The starting design is a 71-residue minibinder that lays its fourth strand alongside a strand of its target, a Roadblock/LC7 domain-containing protein from unclassified Actinomycetota.

Target sequence: MNRRPVIVAIEEDADGDDVRVTITLDWEGRRHYGTAVGSAERSHRPRVAAEAALEAVERVGGNLQAELMAVATAEIGEARVALAQVRLGEDGEVLVGTALLADADPSLAAVRAVMAALNRRLGRVL

Starting design: MEKEVKVENGGEVYTVKGIKEIDGFVYFDVEYKGERNTFIYAKDSEEYKKAMKKYEEALEEEEEEEEEEEQ

In silico complex, binder last:
Amino acid sequence: MNRRPVIVAIEEDADGDDVRVTITLDWEGRRHYGTAVGSAERSHRPRVAAEAALEAVERVGGNLQAELMAVATAEIGEARVALAQVRLGEDGEVLVGTALLADADPSLAAVRAVMAALNRRLGRVL
Amino acid sequence: MEKEVKVENGGEVYTVKGIKEIDGFVYFDVEYKGERNTFIYAKDSEEYKKAMKKYEEALEEEEEEEEEEEQ
Repeated sequence: MNRRPVIVAIEEDADGDDVRVTITLDWEGRRHYGTAVGSAERSHRPRVAAEAALEAVERVGGNLQAELMAVATAEIGEARVALAQVRLGEDGEVLVGTALLADADPSLAAVRAVMAALNRRLGRVL
Repeated sequence: MEKEVKVENGGEVYTVKGIKEIDGFVYFDVEYKGERNTFIYAKDSEEYKKAMKKYEEALEEEEEEEEEEEQ
């Protein structure tokens, strides 16, 4: 019985104008890593983290042909929510995932949103 | 001088500015090359255990050095 991939680590290493984000996922006792480099500006880091998360998920699920379309923060009532939009495969199916920010780091919330968008597909394939 | 702990990880030296836990994740607020960064680990992970062990060992070494200087 397979469980969903679990976030183990998020590491942001800023150096000048760039940040390297590495995401570590655990799946069936194996570590899967995704990495992305982008702007070190605070407002851009959640997007870089989401890109890294997508790569990590691709390593878990294999040939998903996924593209990160957007990452955003929205307010719904009194809640702040991270949103991720992902496009899958040649069909161009669009998936949306969400995660509460609450007291969490915006990058963690963005990573959770990407994984939420993809979890149902990963659960069906695995 | 700040009373912050310097930790070696992967051949690089980081200054740990603070540690907090939120919802099963532990956040290490660090400084490296003058930049503030965040390392986030799931609390039960081996990655967290390694990071915390390095932090605790570095903290103990600084405390031992202070005691030796006091005579």

Binder residues Thr38, Ile40 and Ala42 form backbone hydrogen bonds with target Glu12, Ile10 and Val8, respectively. Side chains from the binder's sheet and first helix add contacts around this pairing. All structures and outcomes described here are computational predictions, not measurements. Mutations are always in the binder, and target residues are identified as such.

The first design combines Phe25→Leu and Ala42→Pro, which the model says greatly weaken the interface. Originally, Phe25 rests against target Ile7 and Leu108 while Ala42 pairs with target Val8; the variant cannot be placed reliably. Proline lacks the amide hydrogen used in strand pairing, and leucine offers less surface than phenylalanine, so either could be responsible. The starting design remains the current lead.

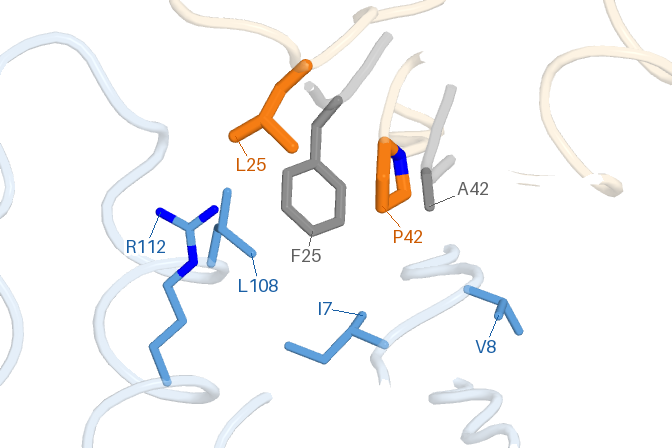
Phe25→Leu and Ala42→Pro near target Ile7, Val8, Leu108 and Arg112, with old side chains gray, new ones orange and target residues blue. Only one of the repeated predictions is pictured each time, with dashes for its possible hydrogen bonds; the text goes by what most predictions agree on, which may be fewer bonds.

The Glu35→Ile, Glu47→Tyr variant is predicted to bind worse than the current lead. Ile35 packs against target Ala14 and Asp15, where glutamate made little contact. In the helix, Tyr47 keeps target Val8 and reaches target Ala9, Thr24 and Tyr33, but gives up the salt bridge to target Arg31. That loss may outweigh the added contacts, although the two mutations are not separated.

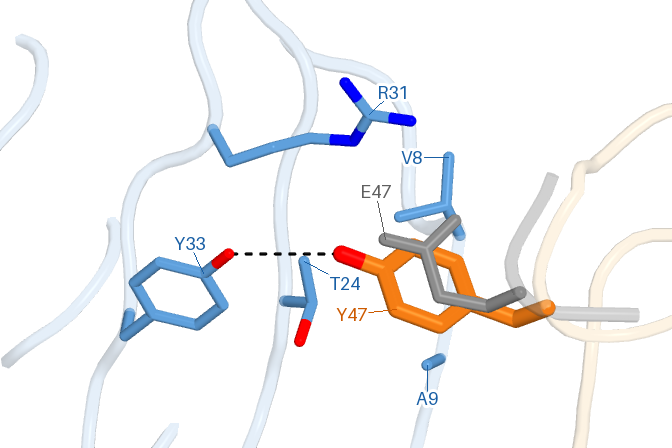
Glu47→Tyr beside target Val8, Ala9, Thr24, Arg31 and Tyr33.

With Tyr27→Trp, in the third strand, modelled engagement of the target wanes. Tyrosine lies against target Asp105 and hydrogen-bonds to its backbone, whereas tryptophan only grazes it, suggesting that the larger ring fits poorly. Asp23 gains a salt bridge to target Arg112, but Asn37 loses its packing against target Glu12.

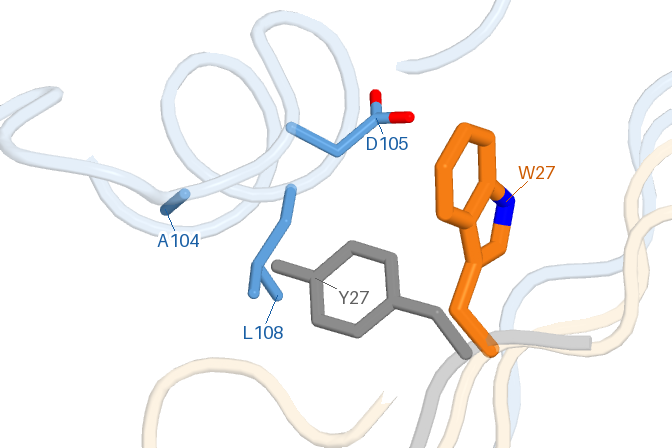
Tyr27→Trp with target Ala104, Asp105 and Leu108.

Following Lys3→Arg and Ile22→Ala, the complex is computed to be about equally stable. Loop position 3 makes no lasting target contact with either side chain. Position 22 loses its contact with target Asp103, and Tyr27 its hydrogen bond to target Asp105, apparently at little cost. Neither mutation is kept.

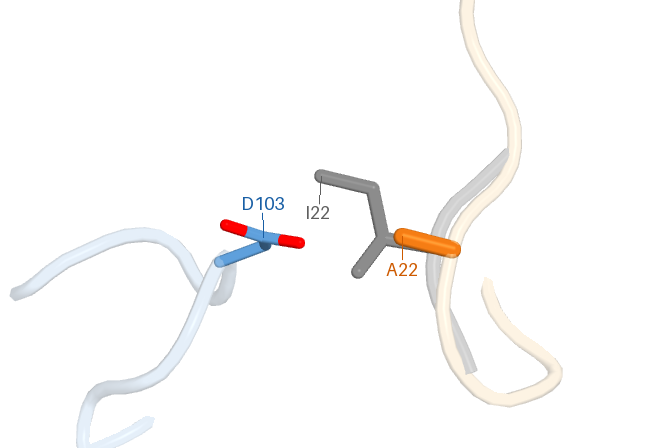
Ile22→Ala next to target Asp103.

Taken alone, Phe25→Gly is expected to bind far less tightly than the current lead. With the ring that covered target Ile7 and Leu108 removed, no dependable bound arrangement emerges. This hydrophobic contact probably anchors the binder, though glycine may also destabilize the third strand.

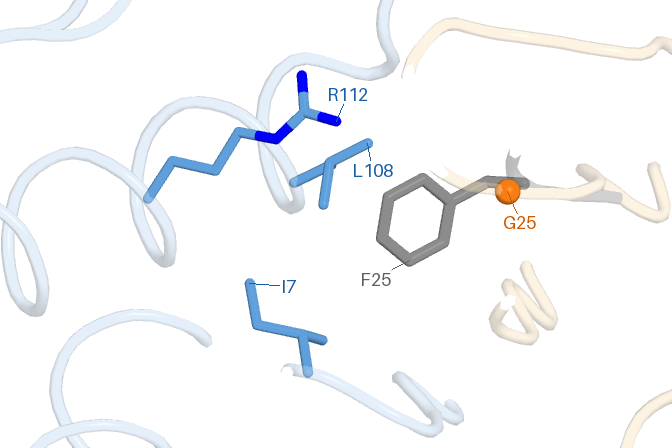
Phe25→Gly with target Ile7, Leu108 and Arg112.

For Arg36→Gln, in the fourth strand, the model predicts a stronger interface. Arginine scarcely meets target Arg45, whereas the backbone of Gln36 hydrogen-bonds to it. Removing a positive charge plausibly lets the strand settle near this basic residue. Its neighbours gain too: Glu35 packs against target Ala14, and Asn37 and Thr38 add hydrogen bonds to target Asp13 and Glu12, respectively. This design becomes the current lead.

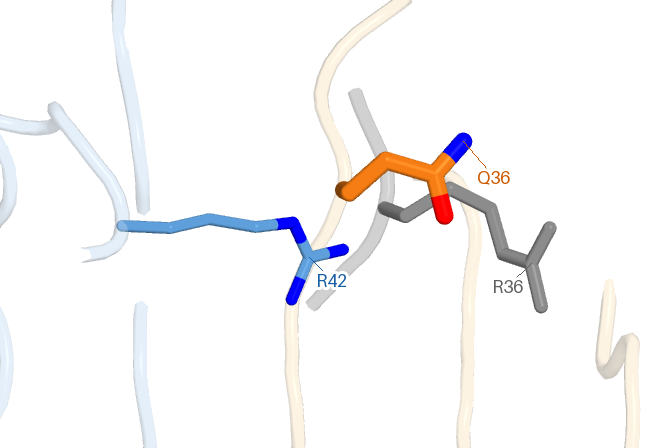
Arg36→Gln near target Arg42.

Adding Asn37→Gln and Glu47→Arg gives far worse predicted binding, with no reliable placement on the target. Asn37 had hydrogen-bonded to the backbone of target Asp13 and Ala14, a geometry that a longer amide may miss. Arg47 puts a positive charge where glutamate had paired with target Arg31. Either change could contribute.

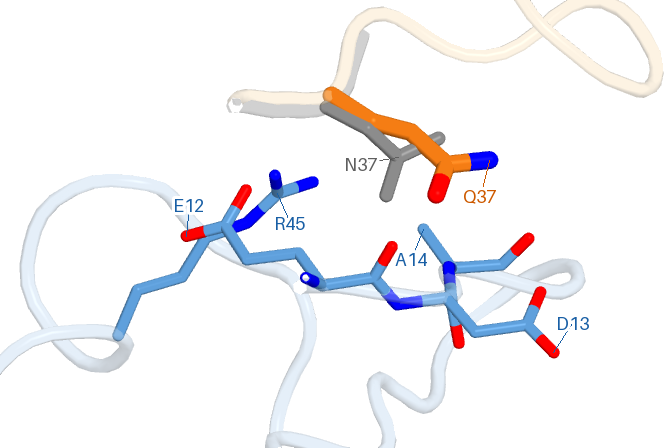
Asn37→Gln among target Glu12, Asp13, Ala14 and Arg45.

Engagement by the Glu47→Gln variant is predicted to weaken. Glutamine still rests on target Val8 but cannot form the salt bridge to target Arg31. Because the two side chains are similar in size, the comparison points to the value of the negative charge.

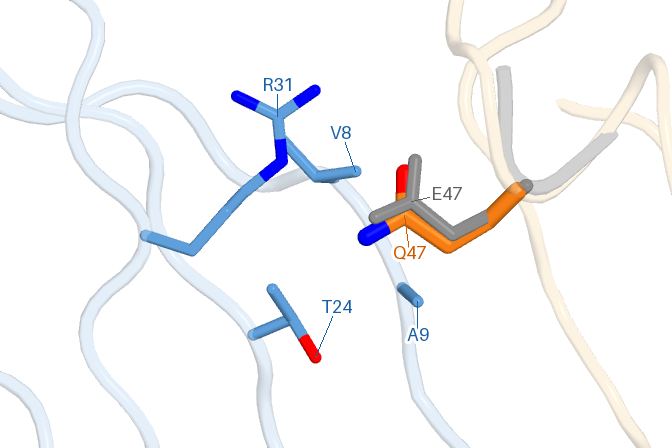
Glu47→Gln with target Val8, Ala9, Thr24 and Arg31.

After Tyr41→Met, the modelled complex is much less stable. Tyrosine extends from the fourth strand over target Ala9 and Glu11, hydrogen-bonding to the latter; methionine merely brushes target Val8 and Ala9. The hydrogen bonds recently gained by Asn37 and Thr38 also disappear. A flexible chain seems a poor substitute for the broad ring and its hydroxyl.

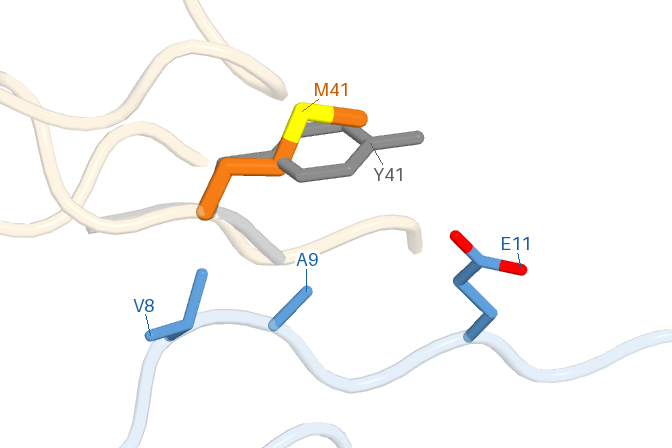
Tyr41→Met opposite target Val8, Ala9 and Glu11.

On its own, Tyr41→Phe may well bind less tightly than the current lead, according to the prediction. The ring still covers target Ala9 and Glu11, but the hydroxyl's hydrogen bond is gone, as are Glu35's packing against target Ala14 and Asn37's bond to target Asp13. Set beside the larger loss with methionine, this suggests that both ring and hydroxyl contribute.

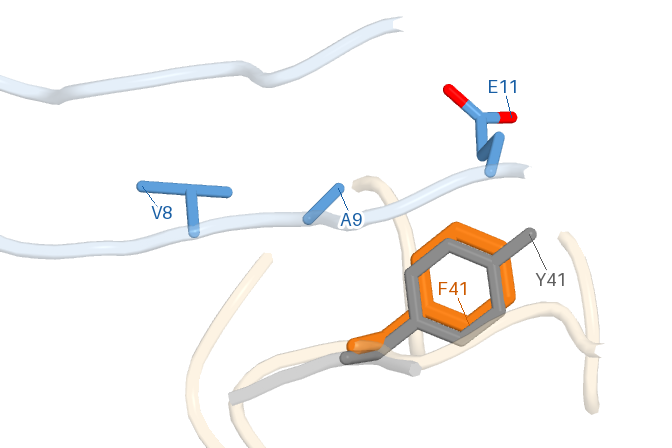
Tyr41→Phe opposite target Val8, Ala9 and Glu11.

The model says Gln36→Lys weakens the interface. The backbone hydrogen bond to target Arg45 survives, but Asn37 and Thr38 lose the bonds that arrived with glutamine. Lysine and arginine both fare worse than glutamine here, consistent with repulsion from target Arg42 and Arg45.

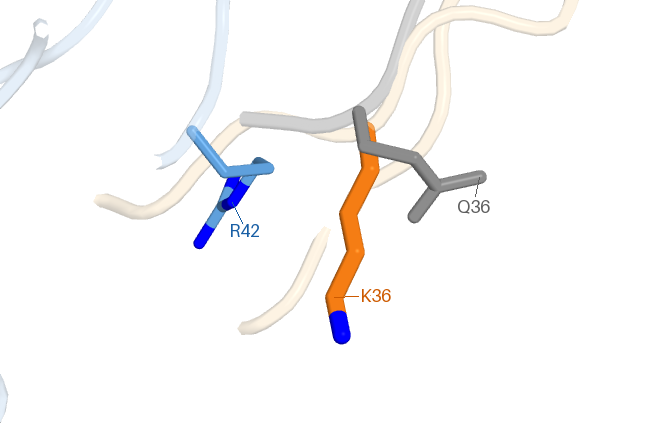
Gln36→Lys near target Arg42.

The Gln36→Asn, Ile40→Phe variant is expected to bind far worse. In the current lead, Gln36 bonds to target Arg45 and Ile40 sits against target Ile10 and Asp105; the variant finds no convincing position. A bulky ring in the middle of the paired strand may crowd the interface, but its effect cannot be separated from that of shortening residue 36.

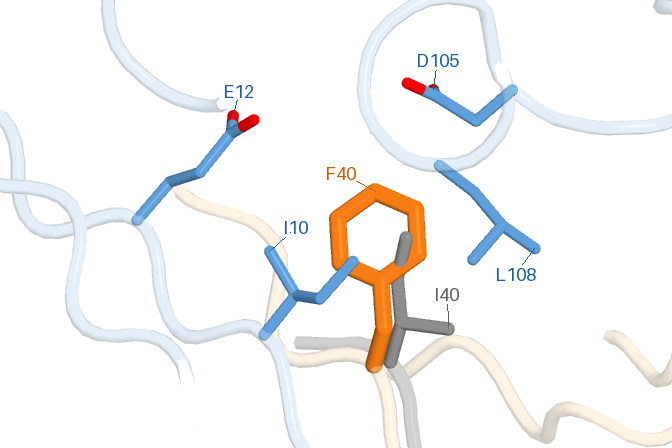
Ile40→Phe with target Ile10, Glu12, Asp105 and Leu108.

With Glu35→Ser and Tyr41→Phe together, computed engagement declines. Serine preserves the contact with target Ala14, while phenylalanine again keeps its packing but loses the hydrogen bond to target Glu11. Tyr41→Phe is unfavorable by itself, and serine does not rescue it.

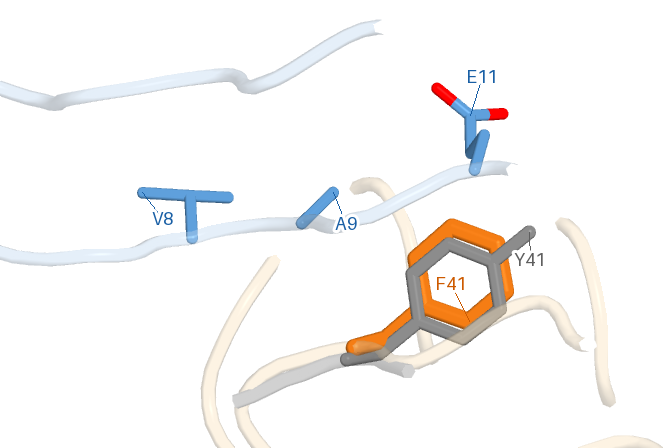
Tyr41→Phe in the double mutant, with target Val8, Ala9 and Glu11.

Following Ile22→Ala alone, the predicted complex is about as stable as before. Isoleucine reaches from the second strand to target Asp103, which alanine hardly contacts. This meeting of a hydrocarbon side chain and a charged residue appears to contribute little. The current lead is unchanged.

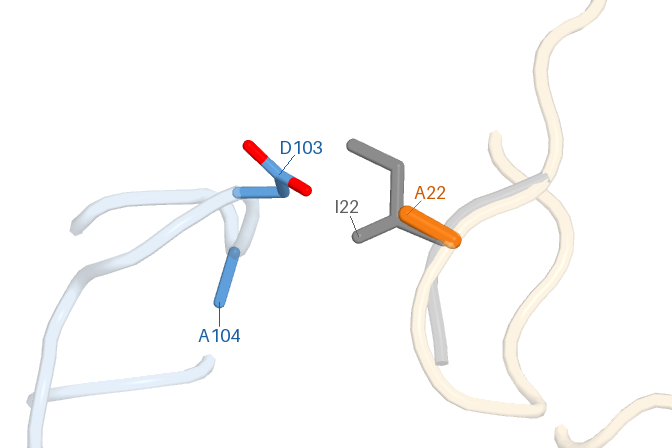
Ile22→Ala beside target Asp103 and Ala104.

By itself, Tyr27→Phe is predicted to bind about as tightly as the current lead. The ring stays against target Asp105 without bonding to its backbone, and Asp23 gains a salt bridge to target Arg112. Given the result with tryptophan, ring size seems more important here than the hydroxyl, although the new bridge may compensate. Tyrosine is retained.

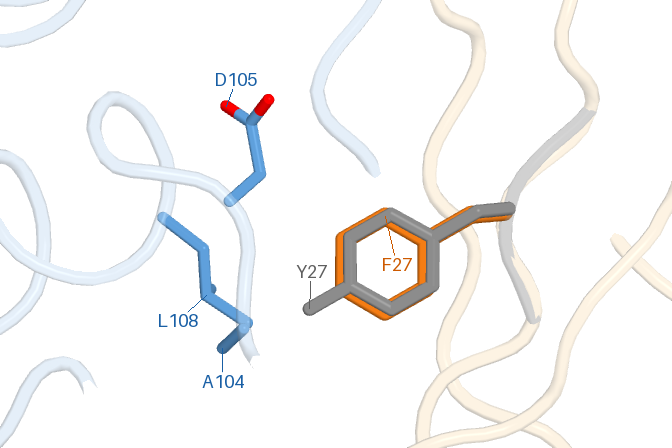
Tyr27→Phe with target Ala104, Asp105 and Leu108.

In the model, Ala42→Tyr leaves the interface about as strong. Both residues lie against target Val8 and pair with its backbone, so the extra ring seems to find nothing useful to do. Alanine stays.

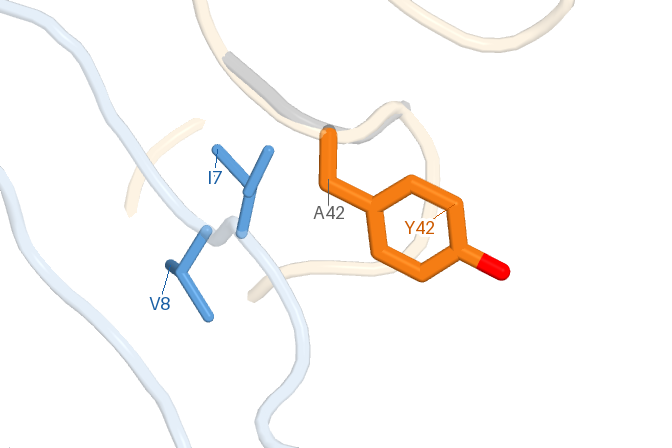
Ala42→Tyr alongside target Ile7 and Val8.

The Ile40→Leu, Glu46→Arg variant is computed to bind about equally well. Leucine preserves the pairing and packing with target Ile10, exchanging contact with target Asp105 for target Leu108. Helix residue 46, previously only skimming target Arg31, now lies against it with a like charge. The effects may be small or may cancel, and neither mutation is carried forward.

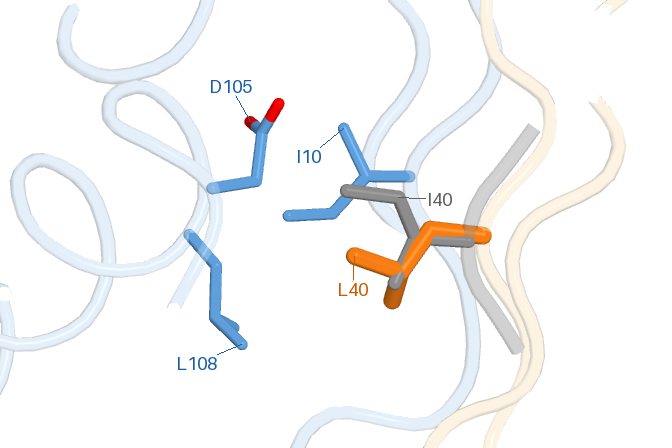
Ile40→Leu with target Ile10, Asp105 and Leu108.

With Thr38→Arg, predicted engagement intensifies. Position 38 keeps its backbone hydrogen bonds to target Glu12, and the long, positive side chain adds a salt bridge to target Asp105. This charge pair likely explains the gain, which comes even though Ile40 loses its packing against target Ile10. The design, carrying Gln36 and Arg38, becomes the current lead.

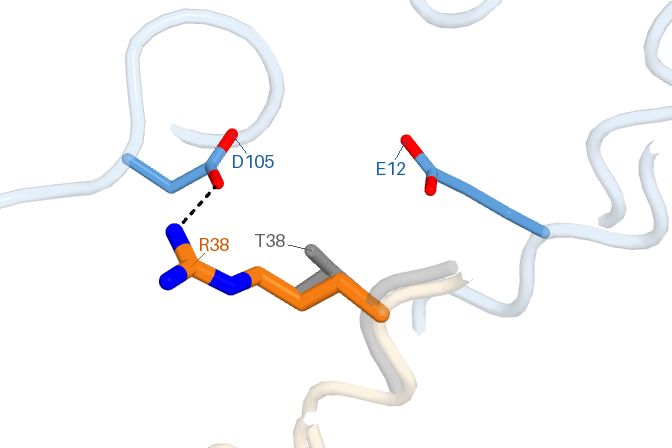
Thr38→Arg with target Glu12 and Asp105.

Following Tyr32→His and Asn37→Ile, the modelled complex is more stable. In the third strand, His32 hydrogen-bonds to target Asp13, which tyrosine hardly reached. Ile37 stays against target Glu12 and Asp13 but gives up asparagine's hydrogen bonds and its contact with target Ala14. Nearby, Tyr14 gains packing and a hydrogen bond with target Asp13, Lys33 settles against target Ala14, and Glu35 loses contacts with target Ala14 and Gly16. Better coordination of target Asp13 may explain the gain, but neither mutation can be credited alone. Both are kept.

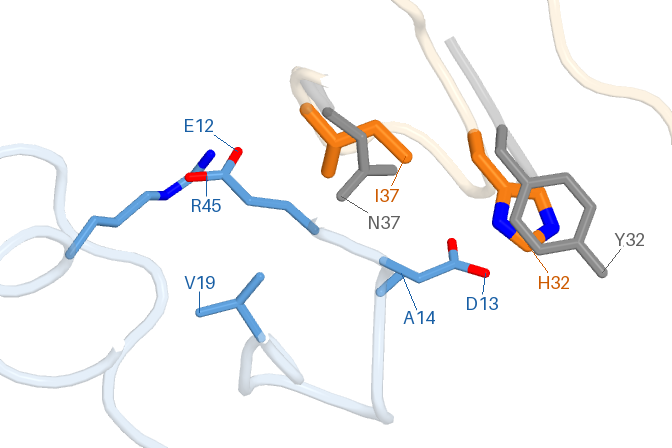
Tyr32→His and Asn37→Ile with target Glu12, Asp13, Ala14, Val19 and Arg45.

The best design therefore carries Tyr32→His, Arg36→Gln, Asn37→Ile and Thr38→Arg. Its interface is modelled with confidence, and it is predicted to bind far better than the starting design.

Final design: MEKEVKVENGGEVYTVKGIKEIDGFVYFDVEHKGEQIRFIYAKDSEEYKKAMKKYEEALEEEEEEEEEEEQ

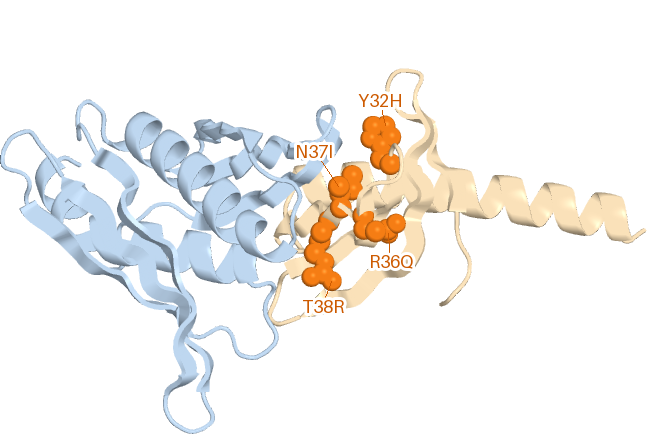
The final complex, with the target pale blue, the binder pale orange and side chains that differ from the start as orange spheres.

For this target, the predictions favor a strand that pairs through positions 38, 40 and 42, supported by well-matched side chains. They favor phenylalanine at 25 over target Ile7 and Leu108, and tyrosine at 41, with both ring and hydroxyl engaging target Glu11. The preferred charges complement the surface: arginine at 38 for target Asp105, glutamate at 47 for target Arg31, and neutral glutamine at 36 near target Arg45. Histidine at 32 and isoleucine at 37 are favored as a pair around target Asp13. Position 27 accepts tyrosine or phenylalanine, position 40 appears to accept isoleucine or leucine, and positions 22 and 42 allow some change in size.

The predictions argue against a positive charge at 36, losing the negative charge at 47, tryptophan at 27, and removing the ring at 25 or 41. Proline at 42 and phenylalanine at 40 also warrant caution, although each appears only alongside another mutation.